# Side-chain swaps in a minibinder against a Hirschia Spx/MgsR protein

The target was an Spx/MgsR family RNA polymerase-binding regulatory protein from Hirschia.

Target sequence: MIKMTGLKSCDTCRKAQKWLKENELEFSYRDVKADGVPVQDLEKYVAELGWEKVINKASKTWRELNDDQKSDIDASKAVALLQDNPSLMKRPLFEIGDKLVLGFRDAQKEEILSLK

Starting minibinder, 65 residues: QIEEIFEMARELEQDPELDEDEIFDNLMQTVDDTKEEFTEEDLQYLRRRLRRLRRRLRRRRRRRQ

In silico complex, binder last:
Amino acid sequence: MIKMTGLKSCDTCRKAQKWLKENELEFSYRDVKADGVPVQDLEKYVAELGWEKVINKASKTWRELNDDQKSDIDASKAVALLQDNPSLMKRPLFEIGDKLVLGFRDAQKEEILSLK
Amino acid sequence: QIEEIFEMARELEQDPELDEDEIFDNLMQTVDDTKEEFTEEDLQYLRRRLRRLRRRLRRRRRRRQ
Repeated sequence: MIKMTGLKSCDTCRKAQKWLKENELEFSYRDVKADGVPVQDLEKYVAELGWEKVINKASKTWRELNDDQKSDIDASKAVALLQDNPSLMKRPLFEIGDKLVLGFRDAQKEEILSLK
Repeated sequence: QIEEIFEMARELEQDPELDEDEIFDNLMQTVDDTKEEFTEEDLQYLRRRLRRLRRRLRRRRRRRQ
């Protein structure tokens, strides 16, 4: 069972769901805004990938944060930022057992298929 | 709006933690998040330019290695 975290309006996330269905991969879907991401899951993502991988620094939300909000970020602060601003999280994210796959390029497709 | 995307791209190029595929993914996600602010023509242009940026960065990284 693959758990996919994404956003309803995200084109890449919709393409990912279609790809999973076309490859007959069983999955569940969670929306970062409509469903929310539990704090313990955010803690896992940040701990395993590093906040620099999880947070999209090219987002409008990131650019609107002040310098104090963006300085001295550790795991705890990153989780708080993600809780307050779900759109900061890079999408889609896949959980396959205890493994995390972030993004939906050809490399991620290969990784998902190898881990299923 | 277009210029903001390219300003973000230039900032991300300076980040030592991001490779060119991550830079591309971040920028494409932002274009998708803000797609209602652009015409379809602008979106096609942005996506094409971001693909070109990724190819350029891949060549630059290989020369450094």

The site on the target was largely basic. Its helices supplied Lys53, Lys60, Arg63 and the acidic Asp11, while its loops supplied Ser9, Cys10, Asn56 to Ser59, Met89 to Arg91, and Arg105. The binder faced it mainly with helix 2, flanked by helices 1 and 3.

All structures and outcomes here were predicted by a structural model, and none was verified by measurement. Each mutant was made from, and compared with, the best design at that point, called the parent.

## 1. p.Met8Val and p.Thr34Glu

Binder Met8, in helix 1, rested against target Ala58 and Arg63; Thr34, in helix 2, had no stable contact. Relative to the parent, predicted binding improved, and both swaps were carried forward.

Val8 kept the same partners, while Glu34 lay against target Lys60 and formed a salt bridge with Arg63. Binder Glu7 and Glu11 lost their bridges to that arginine. The more compact valine, the new charge pairing or both may have helped.

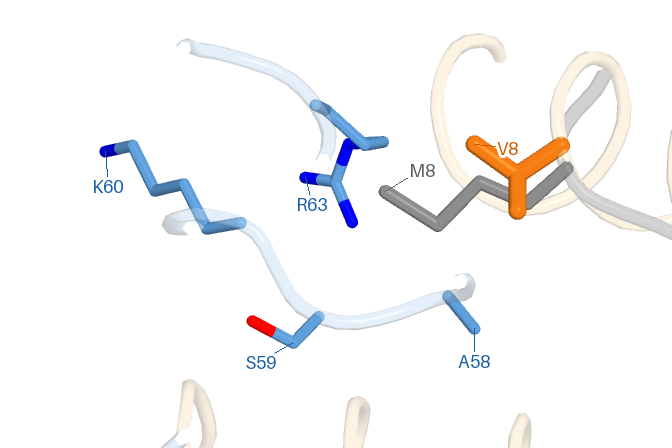
Close-up of p.Met8Val, with the old side chain gray, the new one orange, and target Ala58, Ser59, Lys60 and Arg63 blue. The close-ups each come from a single predicted structure, whose polar contacts are dashed; a bond that most other predictions lack is treated as absent in the text.

## 2. p.Gln29Asp and p.Arg47Gln

Binder Gln29, in helix 2, hydrogen-bonded to the backbone of target Met89 and Arg91 and packed against Lys90 and Arg91. Arg47, in helix 3, formed a salt bridge with target Asp11. Of parent and mutant, the better predicted binder was the parent, by far.

Asp29 only grazed the target, and Gln47 made no lasting contact. Aspartate is shorter than glutamine and lacks its hydrogen-bond donor, which probably cost the hold on the loop, although this mutant did not separate the swaps.

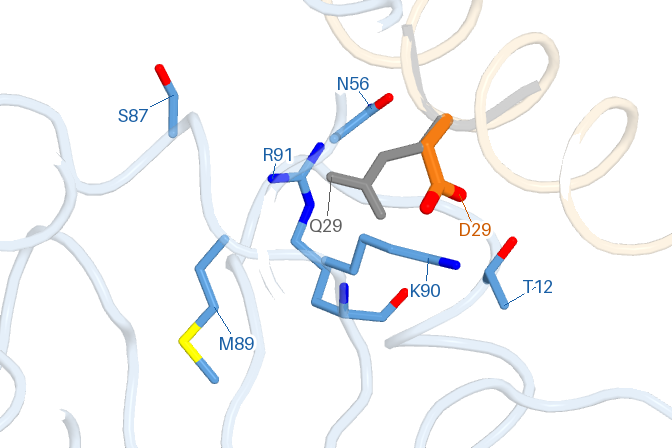
The p.Gln29Asp swap with target Thr12, Asn56, Met89, Lys90 and Arg91.

## 3. p.Glu22Trp

Binder Glu22, in helix 2, packed against target Lys53 and formed a salt bridge with it. Per the model, the swap probably impaired recognition of the target, and it was dropped.

Trp22 lay against target Lys53, Lys90 and Leu102, and binder Leu27 and Thr30 gained contacts. The added packing apparently did not repay the loss of a negative charge beside the lysines.

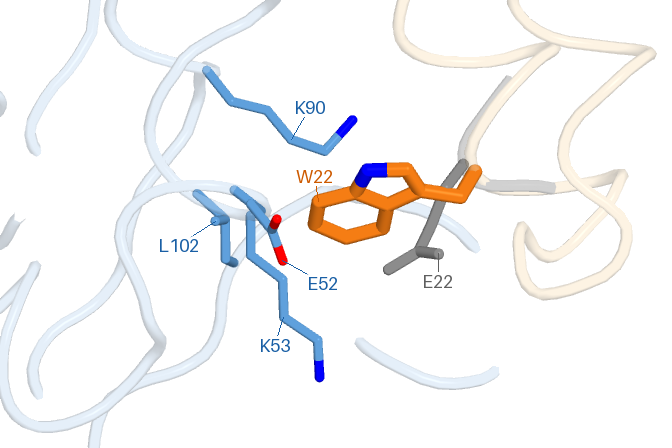
The p.Glu22Trp swap with target Glu52, Lys53, Lys90 and Leu102.

## 4. p.Glu37Thr and p.Arg47Ser

Binder Glu37, in helix 2, paired with target Lys60, and binder Arg47 with target Asp11. In the modelled complex, the double swap was about affinity-neutral, so the parent stayed.

Neither new residue held a contact. These salt bridges seemed dispensable, as exposed ones often are, which pointed to position 29 as the likelier problem in mutant 2.

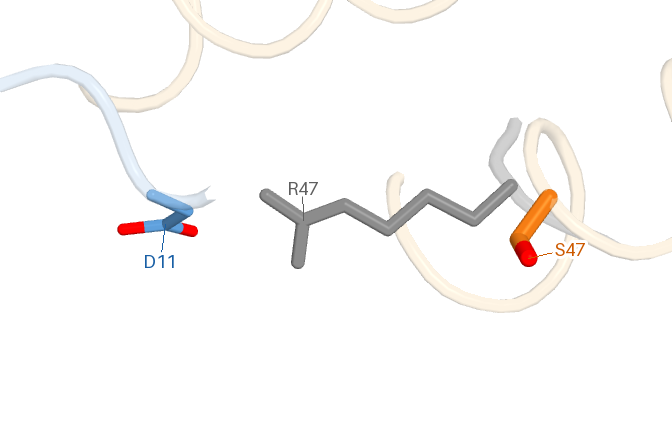
The p.Arg47Ser swap with target Asp11.

## 5. p.Asp32Tyr

Binder Asp32, in helix 2, sat against target Cys10 and Asp11 and hydrogen-bonded to the Asp11 backbone despite their like charges. The predicted outcome was a large loss of affinity, and the swap was discarded.

Tyr32 retained only packing with target Asp11, and binder Asn26, Gln29 and Lys35 also lost contacts. A small backbone-bonding side chain probably mattered more than relief of the charge repulsion.

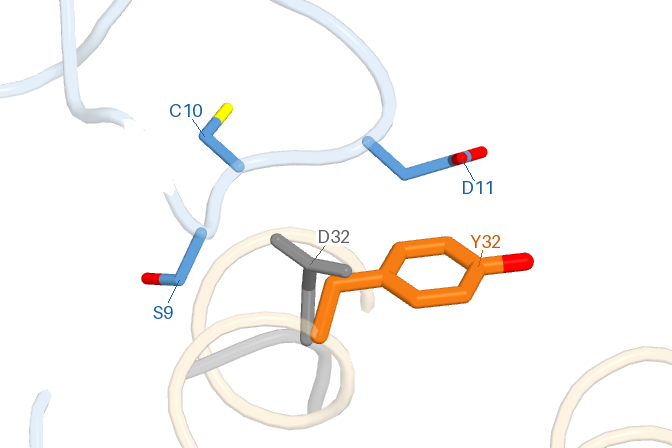
The p.Asp32Tyr swap with target Ser9, Cys10 and Asp11.

## 6. p.Asp15His

Binder Asp15, in the loop after helix 1, formed a salt bridge with target Lys57. Relative to the parent, computed binding persisted essentially unchanged; the swap was not kept.

His15 merely brushed the lysine, suggesting that this charge pair contributed little.

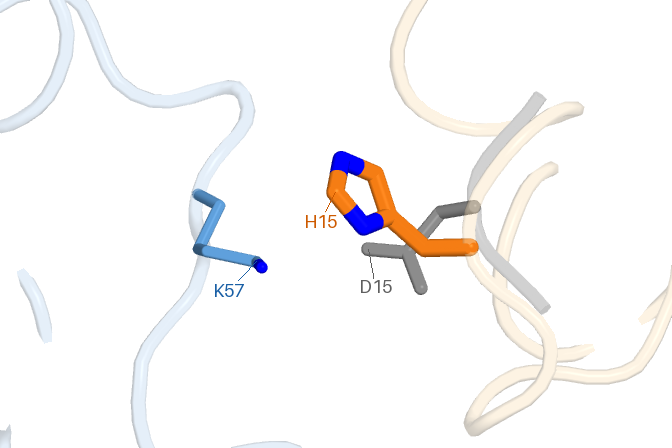
The p.Asp15His swap with target Lys57.

## 7. p.Gln29Tyr

Binder Gln29, bonded to the backbone of target Met89 and Arg91, was swapped alone. Between parent and mutant, the prediction strongly favored the parent, which was retained.

Tyr29 bonded to the target Arg91 backbone and packed against Arg91 and Pro92, but lost Met89 and Lys90. The rigid ring probably could not reproduce the amide's fit along this loop.

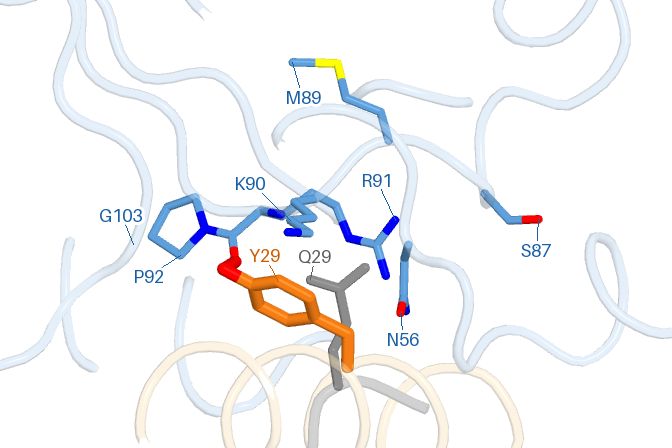
The p.Gln29Tyr swap with target Met89, Lys90, Arg91 and Pro92.

## 8. p.Asn26Tyr and p.Arg47Thr

Binder Asn26, in helix 2, packed against target Asn56 and Lys90, with a backbone hydrogen bond to the former and a hydrogen bond to the latter. Binder Arg47 paired with target Asp11. Per the model, the swaps probably impaired recognition severely, and neither was kept.

Tyr26 preserved the asparagine's contacts, while Thr47 had no stable partner. Elsewhere, binder Gln29 lost its bond to target Met89, and binder Glu4 and Asp15 also lost contacts. Since Arg47 had seemed dispensable, the bulky ring may have shifted the binder's seating.

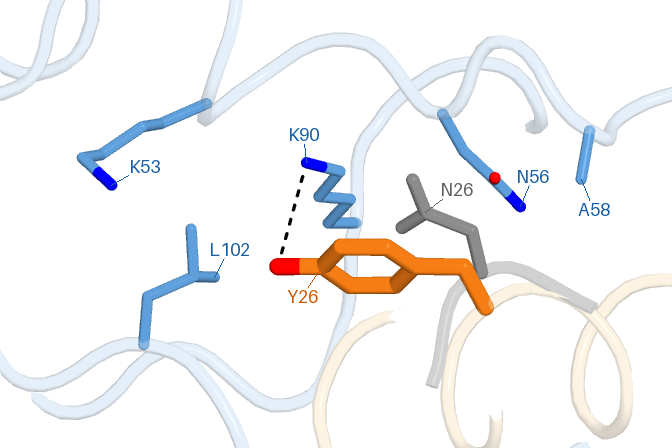
The p.Asn26Tyr swap with target Lys53, Asn56, Ala58, Lys90 and Leu102.

## 9. p.Glu4Lys and p.Gln29Ser

Binder Glu4, in helix 1, packed and formed a salt bridge with target Arg63; binder Gln29 held the target's Met89 to Arg91 loop. In the modelled complex, this was a strongly affinity-reducing change, and the parent stayed.

Lys4 hardly reached the arginine, and Ser29 made only a hydrogen bond to target Arg91. Serine was probably too short to replace glutamine, though the charge reversal may also have contributed.

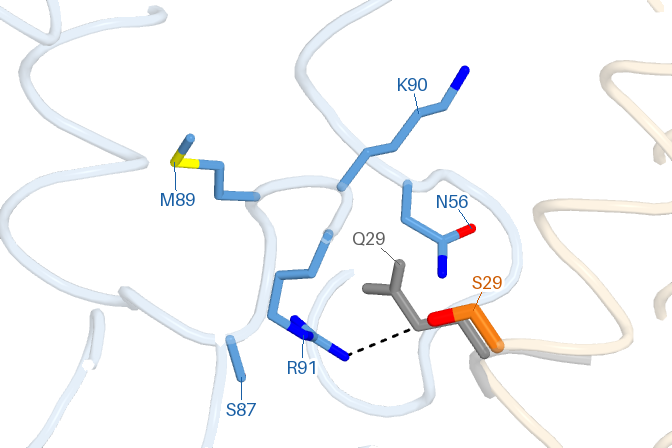
The p.Gln29Ser swap with target Asn56, Ser87, Met89, Lys90 and Arg91.

## 10. p.Asp15Glu and p.Glu34Arg

Binder Asp15 paired with target Lys57, while binder Glu34 touched target Lys60 and paired with Arg63. The predicted outcome was no appreciable change in affinity, and neither swap was adopted.

Glu15 kept its salt bridge and added packing. Arg34 still touched target Lys60, while binder Glu11 resumed pairing with target Arg63, perhaps compensating for the missing acid.

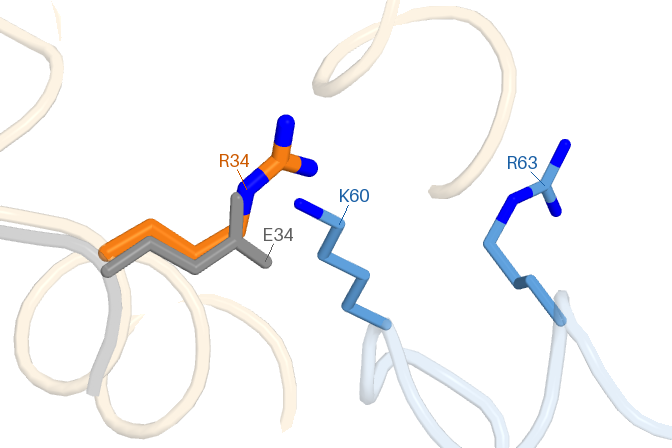
The p.Glu34Arg swap with target Lys60 and Arg63.

## 11. p.Glu7Arg and p.Glu22Asp

Binder Glu7, in helix 1, had no lasting contact in the parent; binder Glu22 paired with target Lys53. Relative to the parent, modelled binding improved, and this mutant became the new parent.

Asp22 formed salt bridges with target Lys53 and Lys90, whereas Arg7 only skimmed target Arg63. The shorter acid may have sat better between the lysines, but neither swap was tested alone.

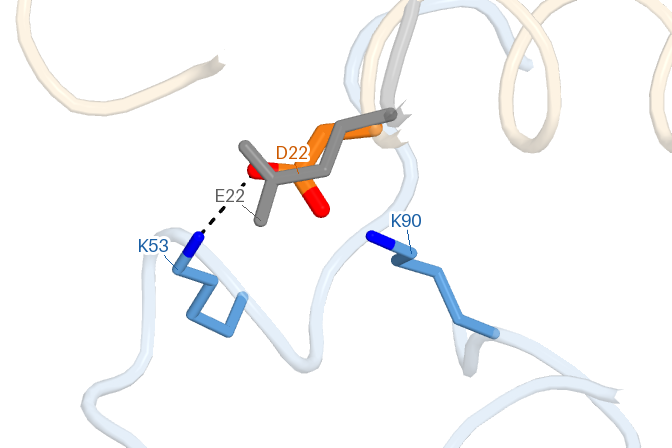
The p.Glu22Asp swap with target Lys53 and Lys90.

## 12. p.Asn26Met

Binder Asn26 still packed and hydrogen-bonded with target Asn56 and Lys90. Of the two designs, the better predicted binder was the mutant, which was carried forward.

Met26 gave up the hydrogen bond to target Lys90, kept the other contacts and added packing against Lys57. Binder Leu12 and Glu17 lost contacts. A flexible, nonpolar chain probably suited the hydrocarbon stems of the lysines.

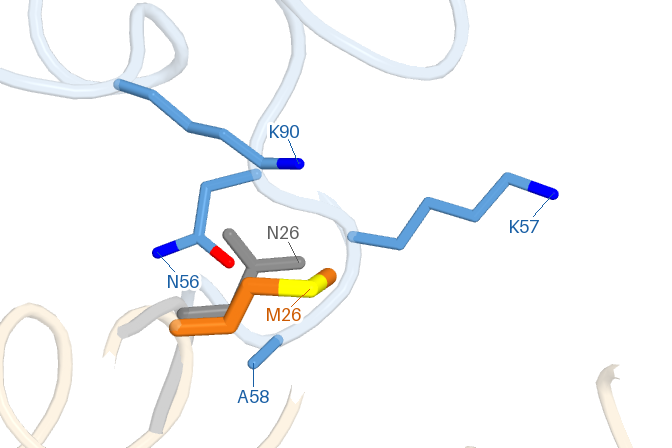
The p.Asn26Met swap with target Asn56, Lys57, Ala58 and Lys90.

## 13. p.Leu27Met and p.Glu37Lys

In binder helix 2, Leu27 grazed target Ala58 and Glu37 paired with target Lys60. Per the model, the swaps probably left recognition intact; the parent was retained.

Met27 remained marginal, and Lys37 put a positive charge near target Lys60. Both positions seemed peripheral, with even a charge reversal tolerated at 37.

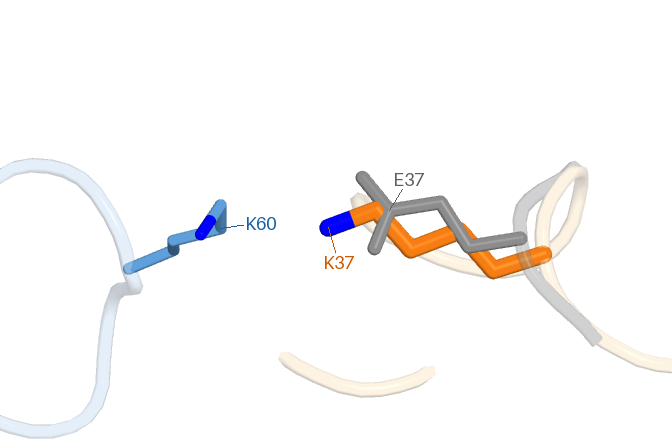
The p.Glu37Lys swap with target Lys60.

## 14. p.Met26Glu

Binder Met26 lay against target Asn56, Lys57 and Lys90. For the computed complex, the swap was sharply affinity-reducing, and methionine stayed.

Glu26 gained a salt bridge with target Lys90 and a hydrogen bond to the Lys57 backbone, but lost packing against Lys57. Stripping water from a charge in this close-packed spot may have cost more than the new bonds returned.

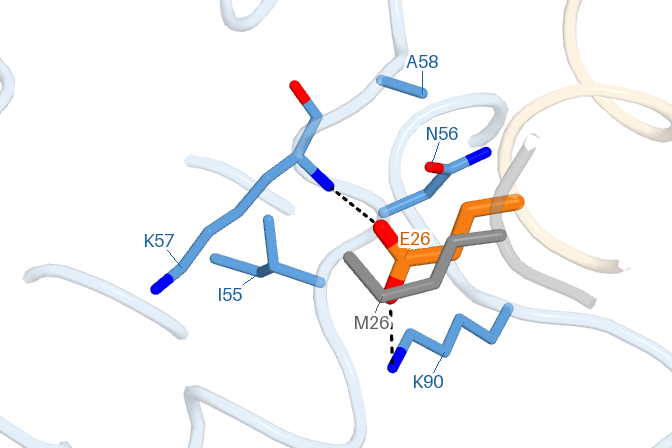
The p.Met26Glu swap with target Ile55, Asn56, Lys57, Ala58 and Lys90.

## 15. p.Gln44Arg

Binder Gln44, in helix 3, had no persistent target contact. The prediction was essentially no change in affinity, and the swap was set aside.

Arg44 likewise found no partner, probably lying too far from the site. Binder Asp22 regained a bridge to target Lys53, suggesting that this pairing came and went between models.

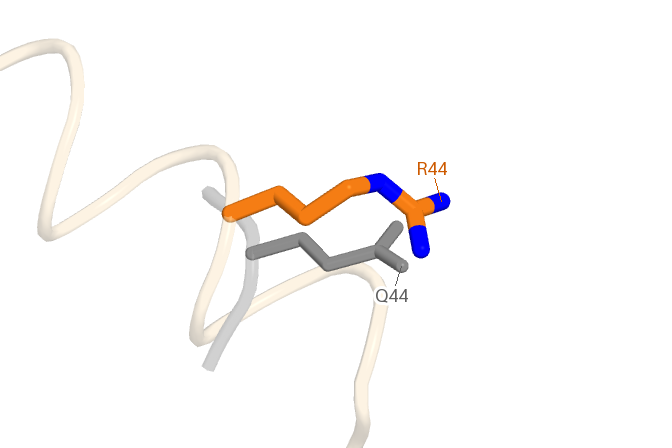
The p.Gln44Arg swap, with no target residue near enough to draw.

## 16. p.Glu17Lys and p.Thr30Ala

Binder loop residue Glu17 had no stable contact. Thr30, in helix 2, hydrogen-bonded to target Asn56 and the Ala58 backbone and packed against Ala58. Relative to the parent, predicted binding stayed about level, and neither swap was kept.

Lys17 formed a salt bridge with target Glu52, while Ala30 retained only the packing. Either the threonine's bonds were worth little or the new bridge offset their loss.

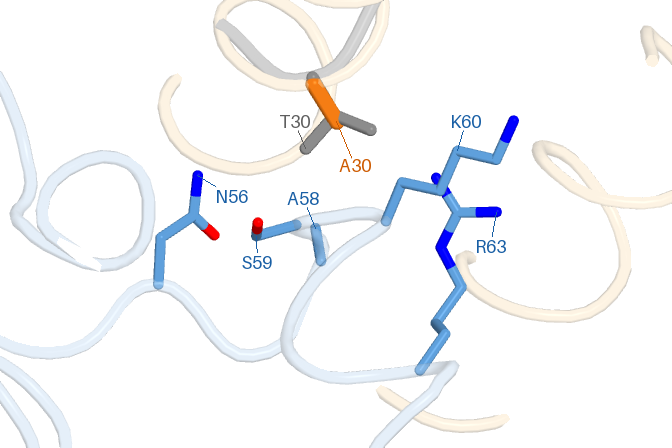
The p.Thr30Ala swap with target Asn56, Ala58, Ser59, Lys60 and Arg63.

## 17. p.Gln29Pro and p.Asp32Ser

Binder Gln29 bonded to the target backbone at Met89 and Arg91, and binder Asp32 did so at Asp11. Of the pair, the parent was by far the better predicted binder, and it was retained.

Pro29 scarcely met target Arg91, and Ser32 hydrogen-bonded to target Asp11 without the former packing. Binder Thr30 and Lys35 also lost contacts. Proline lacks the side-chain amide and may have distorted helix 2, though either swap could have contributed.

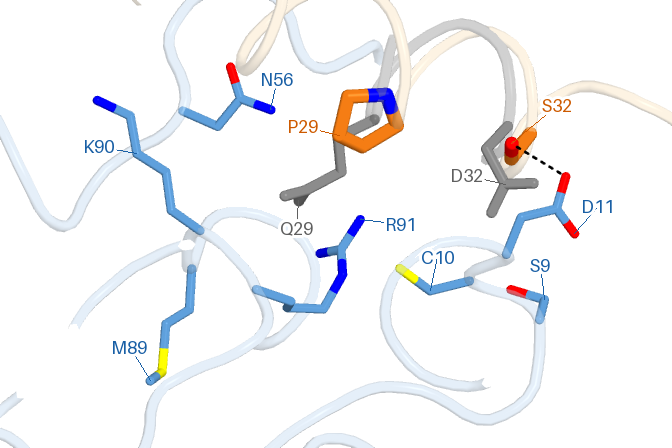
The p.Gln29Pro and p.Asp32Ser swaps with target Ser9, Cys10, Asp11, Asn56, Met89, Lys90 and Arg91.

## The final design

Mutant 12 was the best overall, carrying p.Glu7Arg, p.Met8Val, p.Glu22Asp, p.Asn26Met and p.Thr34Glu. It was predicted to bind far better than the start, with a confidently modelled interface.

Final sequence: QIEEIFRVARELEQDPELDEDDIFDMLMQTVDDEKEEFTEEDLQYLRRRLRRLRRRLRRRRRRRQ

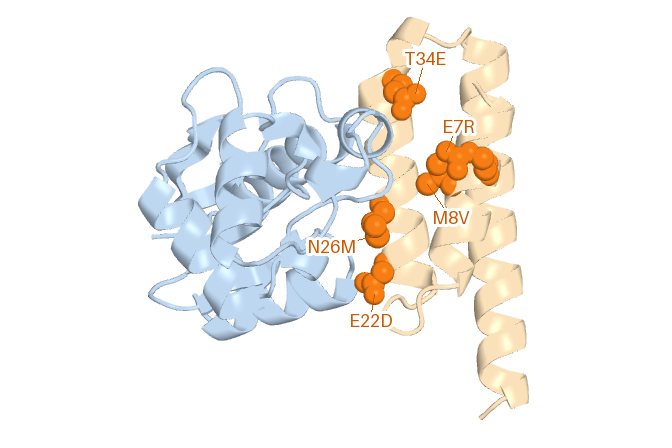
The whole final complex, with the target pale blue, the binder pale orange and side chains that differ from the start as orange spheres.

## What the target wanted

The predictions favored an interface carried by binder helix 2. Position 29 called for glutamine, reaching the backbone of target Met89 and Arg91, and position 32 for aspartate, bonded to the backbone of target Asp11. Position 26 did best with flexible, uncharged methionine against target Asn56, Lys57 and Lys90.

Position 22 favored an acid near target Lys53, although the Asp22 bridges were not steady in the final model. Binder Val8 and Glu34, beside target Arg63, were favored as a pair. The salt bridges from binder positions 15, 37 and 47 appeared expendable.

The predictions argued against aromatic rings at binder positions 22, 26, 29 and 32, against every tested replacement of Gln29, and against an acid at 26, however basic the surrounding target surface.